Engineer: The target is a PemK-like, MazF-like toxin of a type II toxin-antitoxin system from Pseudomonadota: MAIDLPQSGQVIRYSYLWHDEYGRGLEEGRKDRPCAVILALARDDGETQVVVLPITHSPPSDPSHAVAIPAATKQRLGLDDLPSFIVLTEANRFFWPGPDLRPFETDAGSRVVYGLLPRKLFLEVRDRFVQLARAGRAGFVPRSE

The starting antibody Fv is: VH: QVQLQESGPGLVKPSETLSLTCTVSGFSLNRYRLHWVRQAPGKGLEWLGVIFSGGRTNYNTPFTSRLTISVDTSKNQFSLKLSSVTAADTAVYYCARLLRTGKNHWGQGTLVTVSS VL: EIVLTQSPDFQSVTPKEKVTITCRASQSVYRFYHWYQQKPDQSPKLLIKHGSTRQSGIPSRFSGSGSGTDFTLTINSLEAEDAATYYCQQALINISTFGQGTKLEIK

Predicted structure:
């Protein structure tokens, strides 16, 4: 399977490692989940740095900490029909494609990308995450070394 | 000090199940991914599979129907079972903890011979 | 499955010479490949991870380069202790593979 370069706004299947799991010394996420790519930055050394936010069914206790994904968007991306939220309070950072990408099978073959978030939703998610990160209220988990 | 040690029978008859145990010390099994690698005499390294800290496994493609990797945290052990063995499965078998940092620890390896 | 093909399979070399070992992947592995050294009756030793990052304790005469499908391990000024078999490994996806190995012997 060939893996294309990443694009901001994509939703990927990924073995996300929660910040508290990382703090306990775990190196692997316990399950594979959809994650939103909020940054895909090609670096001078030829590597592409990626930052992803986890998507979960757990509603936030504080509404400012997550963004709900519209049902129509979930349907278009081929995600399940349960309510889902993009979490804004933590991220994983890694170099693409990395060992934590998780292929899934479609009629058209094996893929790692579900599709793109609508542009308005992507911008809201990115901007709110950046705001929390600048305020020191978002945690980063490095997945590459 | 991190240590891994393979154990099991050195001789297995064709068509039977090869069963090996890796006993670990110096770390918690449930916090790391753990690998099995083998090497037939005079041949190259062959990655067999991995078990992740949550118990999920991935196996090298030729082995998906015959290989089982499992963990028993109460005994500080993880194991390999390879069913329906033939002479081609004769090899030195290694267990290993291979880290993203590159701080790797391997067992000493144990030779398993498949012969009547 | 991603197949790694090493070249050469075997090389007899004189000390102080430069040695180049190549690895070709059947599809791009980006930088997610490693180089190992294995001496007889020993477990493999990681030399270089992610294409070019030399591991602690590995002499500076070892270097790695390349990405994608074609990558190289270079030993500048070979020493007698470098006689060993060398393997490339890809770790791009859920399943890993090794190249077939390159055996270096000292003349």
């Amino acid at each position: 399977m060939a893996i294309d370069l990443p694009q901001s706004g994509q939703v990927i299947r990924y073995s996300y490692l929660w910040h508290d799991e990382y703090g306990r010394g775990l190196e692997e996420g316990r399950k594979d989940r959809p994650c939103a790519v909020i940054l895909a930055l090609a670096r001078d050394d030829g590597e592409t740095q990626v930052v992803v936010l986890p998507i979960t069914h757990s509603p936030p206790s504080d509404p400012s900490h997550a963004v709900a994904i519209p049902a129509a968007t979930k349907q278009r991306l081929g995600l399940d029909d349960l309510p889902s939220f993009i979490v804004l309070t933590e991220a994983n950072r890694f170099f693409w494609p990395g060992p934590d990408l998780r292929p899934f099978e479609t009629d058209a073959g094996s893929r790692v990308v579900y599709g793109l978030l609508p542009r308005k939703l992507f911008l809201e998610v990115r901007d709110r995450f950046v705001q929390l990160a600048r305020a020191g209220r978002a945690g980063f988990v490095p997945r590459s070394e | 000090q991190v240590q891994l040690q393979e154990s099991g029978p050195g001789l297995v008859k064709p068509s039977e199940t090869l069963s090996l145990t890796c006993t670990v010390s110096g770390f918690s099994l449930n916090r790391y991914r753990l690998h099995w690698v083998r090497q037939a005499p005079g041949k190259g390294l062959e990655w067999l599979g991995v078990i992740f800290s949550g118990g999920r496994t991935n196996y090298n493609t030729p082995f998906t129907s015959r290989l089982t990797i499992s963990v028993d945290t109460s005994k500080n052990q993880f194991s390999l079972k390879l069913s329906s063995v033939t002479a081609a499965d004769t090899a030195v078998y290694y267990c290993a903890r291979l880290l993203r940092t590159g701080k790797n620890h391997w067992g000493q390896g144990t030779l398993v011979t498949v012969s009547s | 499955e991603i197949v790694l093909t090493q070249s050469p399979d075997f090389q007899s070399v004189t000390p102080k010479e430069k040695v180049t070992i190549t690895c070709r992947a059947s599809q791009s592995v980006y930088r997610f490949y490693h180089w190992y050294q294995q001496k007889p009756d020993q477990s493999p030793k990681l030399l270089i991870k992610h294409g070019s990052t030399r591991q602690s304790g590995i002499p500076s005469r070892f270097s790695g380069s390349g990405s994608g499908t074609d990558f190289t391990l270079t030993i500048n000024s070979l020493e007698a202790e470098d006689a060993a078999t060398y393997y490339c490994q890809q770790a791009l996806i859920n399943i890993s593979t090794f190249g077939q190995g390159t055996k270096l012997e000292i003349k």

How does it sit?

Analyst: Every structure and outcome here is computed, with nothing measured in a lab. Numbering is sequential along each chain, and residues without VH or VL are the target's. VH Arg33 pairs with Glu28 and Asp100, and VH Arg100 also reaches Asp100. VL Tyr30 and VL Phe32 rest against Trp96 and Pro97.

Engineer: VH Arg56 pairs with Asp32 but lies near Arg102. Is VH R56Y likely to hurt?

Analyst: No, it is predicted to help, and it becomes the working design. Tyrosine lies against Lys31 and Asp32, while VH Arg31 gains a salt bridge to Glu21. The benefit may come partly from that neighbouring shift.

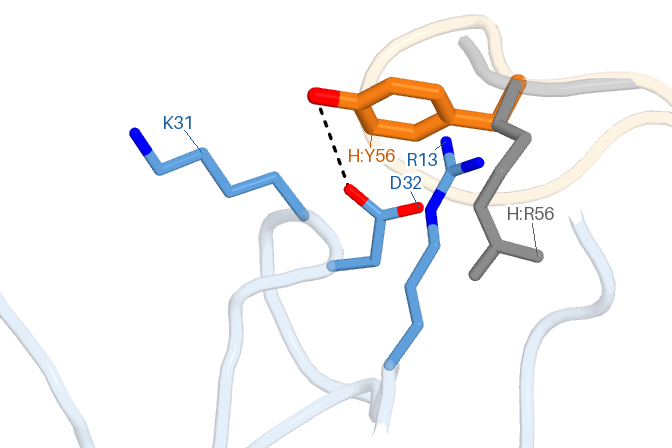
VH R56Y near Arg13, Lys31 and Asp32, with the old side chain gray, the new one orange and target residues blue. In every panel, a dashed line is a polar contact in that particular model; the text follows the consensus of the predictions, so the two can differ.

Engineer: VH Asn58 touches Pro103. Is VH N58E a good or bad idea?

Analyst: Bad: predicted binding drops sharply, and no reliable pose emerges. The old contact doesn't explain so large a loss.

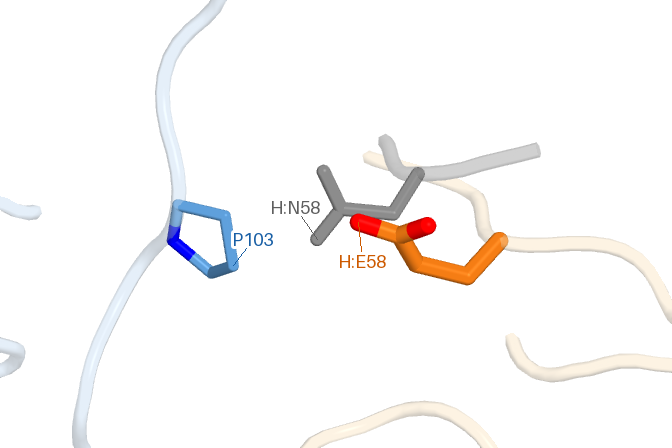
VH N58E beside Pro103.

Engineer: VH Phe52 leans on Arg102. Does VH F52R weaken or strengthen the grip?

Analyst: It strengthens the modelled grip and is kept. Arginine still touches Arg102 and adds salt bridges to Glu28 and Asp32, which probably outweigh the nearby positive charge.

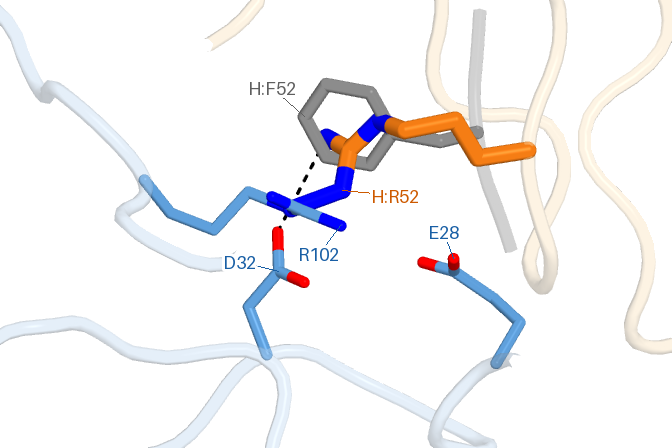
VH F52R with Glu28, Asp32 and Arg102.

Engineer: VL Arg31 pairs with Glu47 and touches Phe95. Will VL R31Y engage the target more strongly?

Analyst: No, far less strongly in the prediction, with no dependable pose. The bulky, neutral ring may fit poorly beside Glu47.

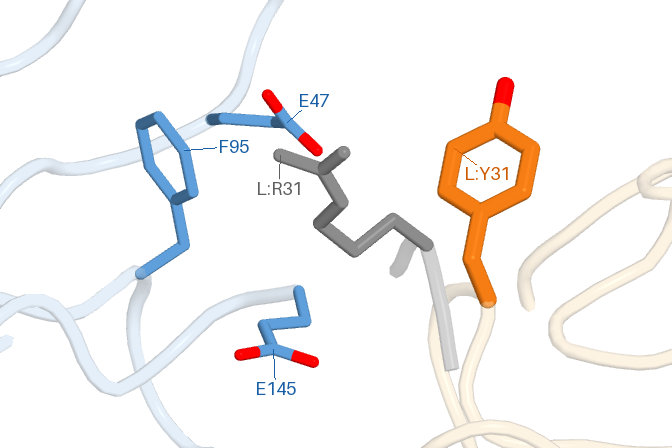
VL R31Y with Glu47, Phe95 and Glu145.

Engineer: VH Tyr32 grazes Gly25 and Glu28, and VH Asn58 now has no stable contact. Would VH Y32R + VH N58E help or hurt?

Analyst: They are predicted to help, and both carry forward. VH Arg32 hydrogen-bonds to the Gly25 backbone and pairs with Glu27, which VH Arg97 now reaches too. VH Glu58 has no steady partner. Charge pairing around Glu27 is a plausible reason, though the arginine isn't tested alone.

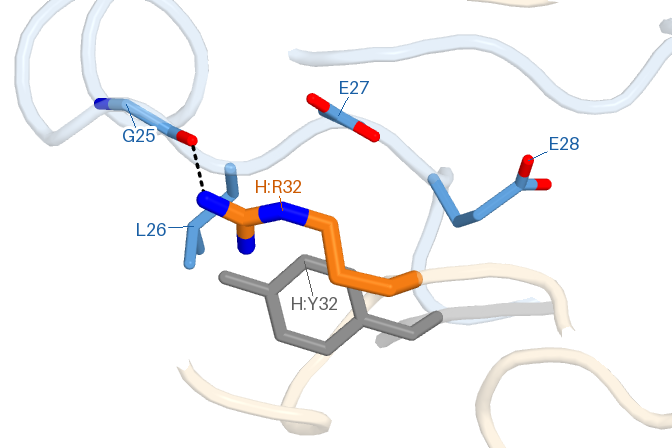
VH Y32R with Gly25, Leu26, Glu27 and Glu28.

Engineer: VH Arg33 bridges Glu28 and Asp100 and hydrogen-bonds to the Pro99 backbone. Is VH R33S likely to hurt?

Analyst: Yes, it is expected to hurt badly, leaving no trustworthy pose. Short, uncharged serine presumably cannot span those two target loops.

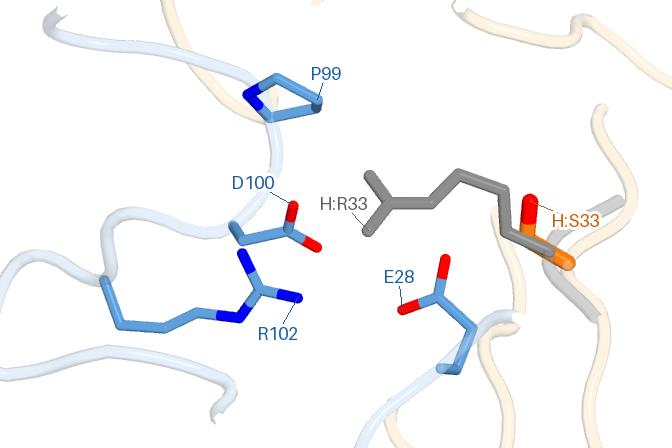
VH R33S with Glu28, Pro99, Asp100 and Arg102.

Engineer: VH Arg31 pairs with Glu21 and lies along Leu26 to Arg30, while VL Lys49 pairs with Glu145. Is VH R31F + VL K49A a good idea?

Analyst: A bad one, as computed binding falls steeply. Phenylalanine keeps contact with Leu26, Arg30 and the Glu28 backbone, but alanine holds nothing steadily. Both salt bridges vanish, and either loss could contribute.

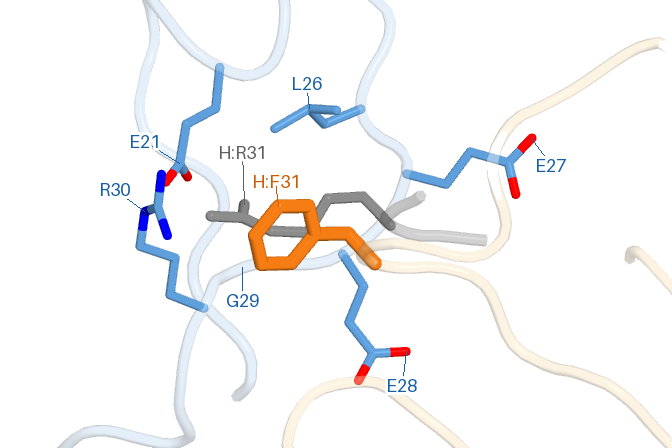
VH R31F with Glu21 and Leu26 through Arg30.

Engineer: VL Phe32 covers Phe95 through Gly98. Does VL F32V weaken or strengthen the grip?

Analyst: Neither: the predicted grip is essentially unchanged, so phenylalanine stays. Valine touches only Pro97, and VH Gly102 gains a backbone hydrogen bond to Glu145. The ring's wider coverage may be dispensable, or offset elsewhere.

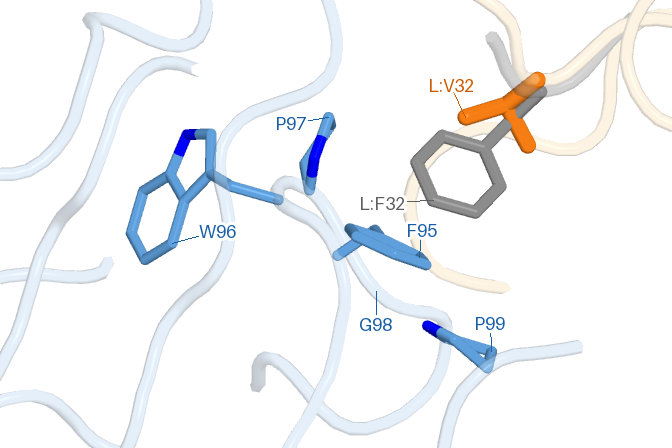
VL F32V with Phe95 through Pro99.

Engineer: VH Arg31 holds Glu21 and the Glu28 loop, VH Arg52 meets Asp32 and Arg102, and VH Ser53 brushes Glu28 to Arg30. Will VH R31N + VH R52Y + VH S53F engage more strongly?

Analyst: No, modelled engagement is much weaker, without a credible pose. Removing two arginines facing acidic residues is a likely cause, but the three changes can't be separated.

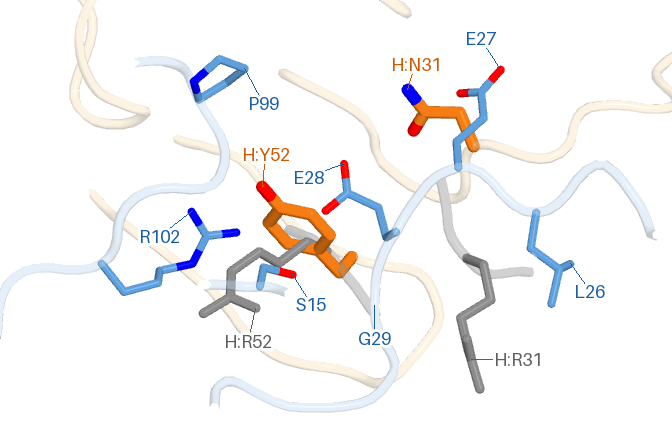
VH R31N + VH R52Y with Leu26 through Gly29, Pro99 and Arg102.

Engineer: VH Arg31 and VH Ser53 sit as before, and VH Arg33 links Glu28 to Asp100. Would VH R31N + VH R33G + VH S53F help or hurt?

Analyst: They hurt predicted binding greatly. Asparagine touches Leu26, glycine scarcely reaches Glu28, and phenylalanine rests on Leu26 and Arg30. That packing apparently cannot replace the missing salt bridges.

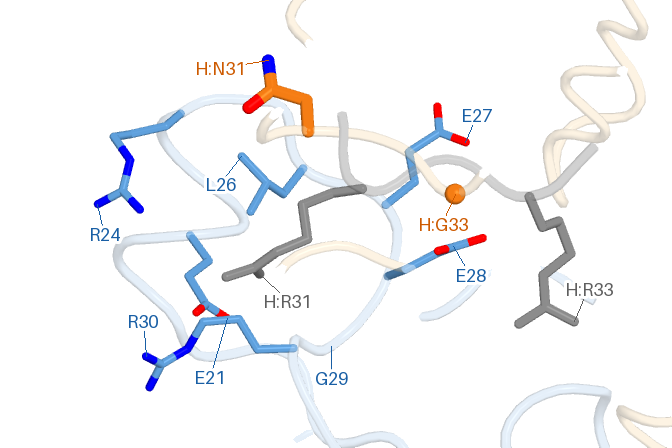
VH R31N + VH R33G with Glu21, Arg24 and Leu26 through Arg30.

Engineer: VH Tyr56 now lacks a steady partner, VH Thr101 touches Glu27, and VL Arg31 meets Glu47 and Phe95. Is VH Y56R + VH T101H + VL R31H likely to hurt?

Analyst: No, it is expected to help, and all three enter the working design. VH Arg56 pairs with Asp32, touches Lys31 and hydrogen-bonds to the Gly29 and Arg30 backbones. VH His101 rests on Glu27, and VL His31 on Glu47 without a salt bridge. Arginine may suit VH position 56 better among its new neighbours, though no change can take sole credit.

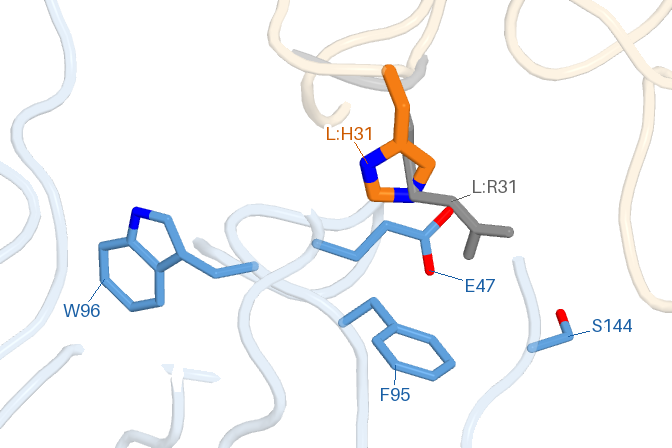
VL R31H with Glu47, Phe95, Trp96 and Ser144.

Engineer: VH Arg33 and VH Arg100 both pair with Asp100, while VL Ile93 touches Ile3, Pro97, Leu101 and Pro103. Is VH R33N + VH R100D + VL I93V good or bad for binding?

Analyst: Bad, with a large predicted drop and no reliable placement. Asp100 loses both arginine partners, and the new aspartate may repel it. The valine's share is unknown.

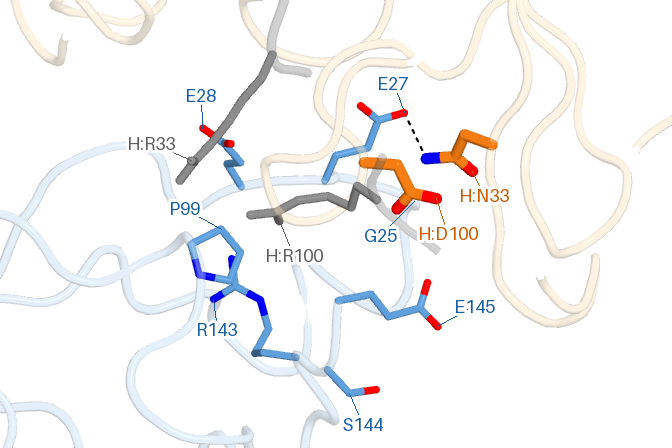
VH R33N + VH R100D with Glu27, Glu28, Pro99 and Arg143.

Engineer: VL Asn94 only skims Arg102 and Pro103. Does VL N94V weaken or strengthen the grip?

Analyst: It greatly weakens the computed grip, and the pose becomes uncertain. Such faint contacts don't explain that. Perhaps asparagine supports its own loop's shape.

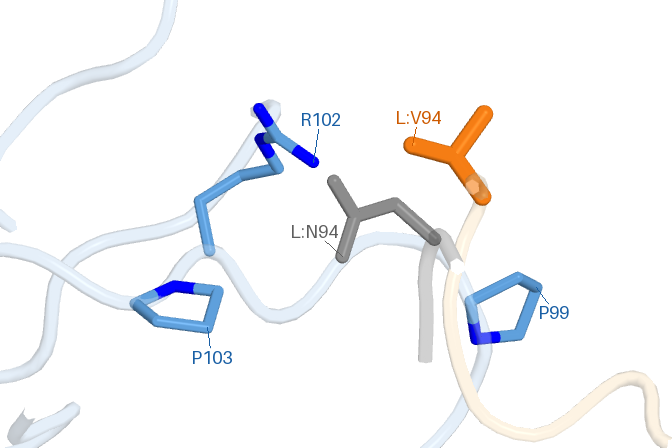
VL N94V with Pro99, Arg102 and Pro103.

Engineer: VH Arg31 pairs with Glu21 and hydrogen-bonds to the Glu27 and Glu28 backbones. Will VH R31E engage more strongly?

Analyst: No, less strongly, by prediction. Glutamate makes no lasting contact, and VH Arg32 and VH Arg33 lose hydrogen bonds to the target's backbone. Repulsion from the acidic patch probably loosens this binder loop.

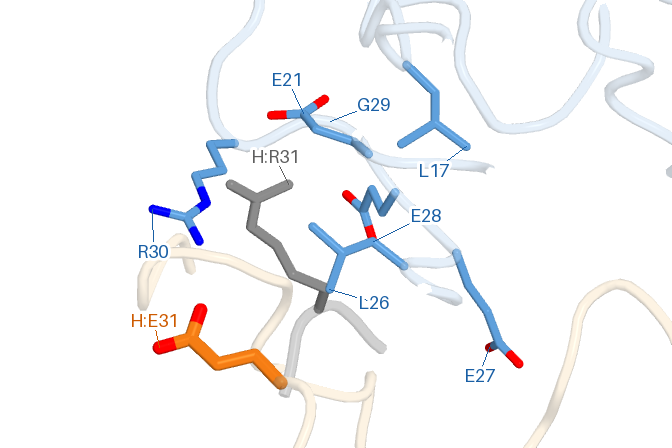
VH R31E with Leu17, Glu21 and Leu26 through Arg30.

Engineer: VH Arg56 contacts Gly29 through Asp32. Would VH R56N help or hurt?

Analyst: Neither, really. Predicted binding holds, and arginine stays. Asparagine has no stable contact, so the arginine's bonds seem dispensable here, possibly because VH Arg52 also pairs with Asp32.

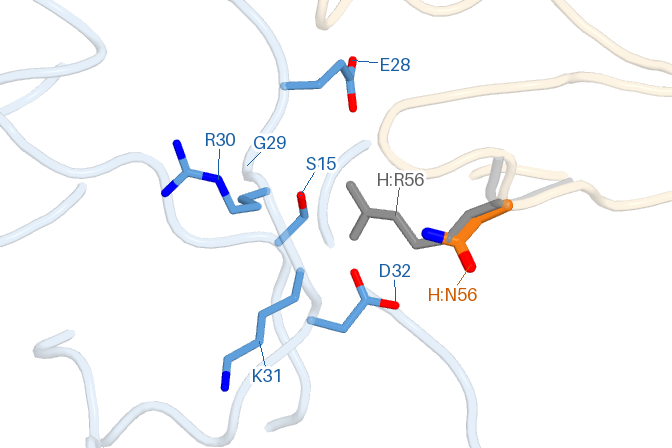
VH R56N with Ser15 and Glu28 through Asp32.

Engineer: Which design is best overall?

Analyst: The one carrying VH Y32R + VH F52R + VH N58E + VH T101H + VL R31H, with VH position 56 back at arginine. It is predicted to bind far better than the start, with a confidently modelled interface: VH: QVQLQESGPGLVKPSETLSLTCTVSGFSLNRRRLHWVRQAPGKGLEWLGVIRSGGRTEYNTPFTSRLTISVDTSKNQFSLKLSSVTAADTAVYYCARLLRHGKNHWGQGTLVTVSS VL: EIVLTQSPDFQSVTPKEKVTITCRASQSVYHFYHWYQQKPDQSPKLLIKHGSTRQSGIPSRFSGSGSGTDFTLTINSLEAEDAATYYCQQALINISTFGQGTKLEIK

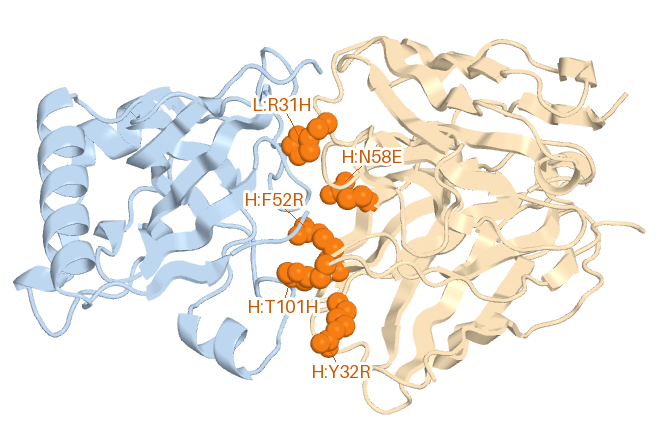
The final complex, with the target pale blue, the binder pale orange and side chains that differ from the start as orange spheres.

Engineer: What does this target want from a binder?

Analyst: The predictions favor long, positive side chains facing Glu21, Glu27, Glu28, Asp32 and Asp100. Single changes support arginine at VH positions 31, 33 and 52, while the case for VH Arg32 and VH Arg100 rests on contacts and combined changes. In the models, VL Tyr30, VL Leu92 and VL Ile93 add hydrophobic packing around Ile3 and Pro97. VL position 32 tolerates valine, and VH position 56 tolerates asparagine.

The predictions disfavor trading the central arginines for short or acidic residues, as well as tyrosine at VL position 31 and valine at VL position 94. VH Glu58 calls for caution: it is very damaging alone in an earlier design, yet present in the best one, so its effect appears to depend on the surrounding changes.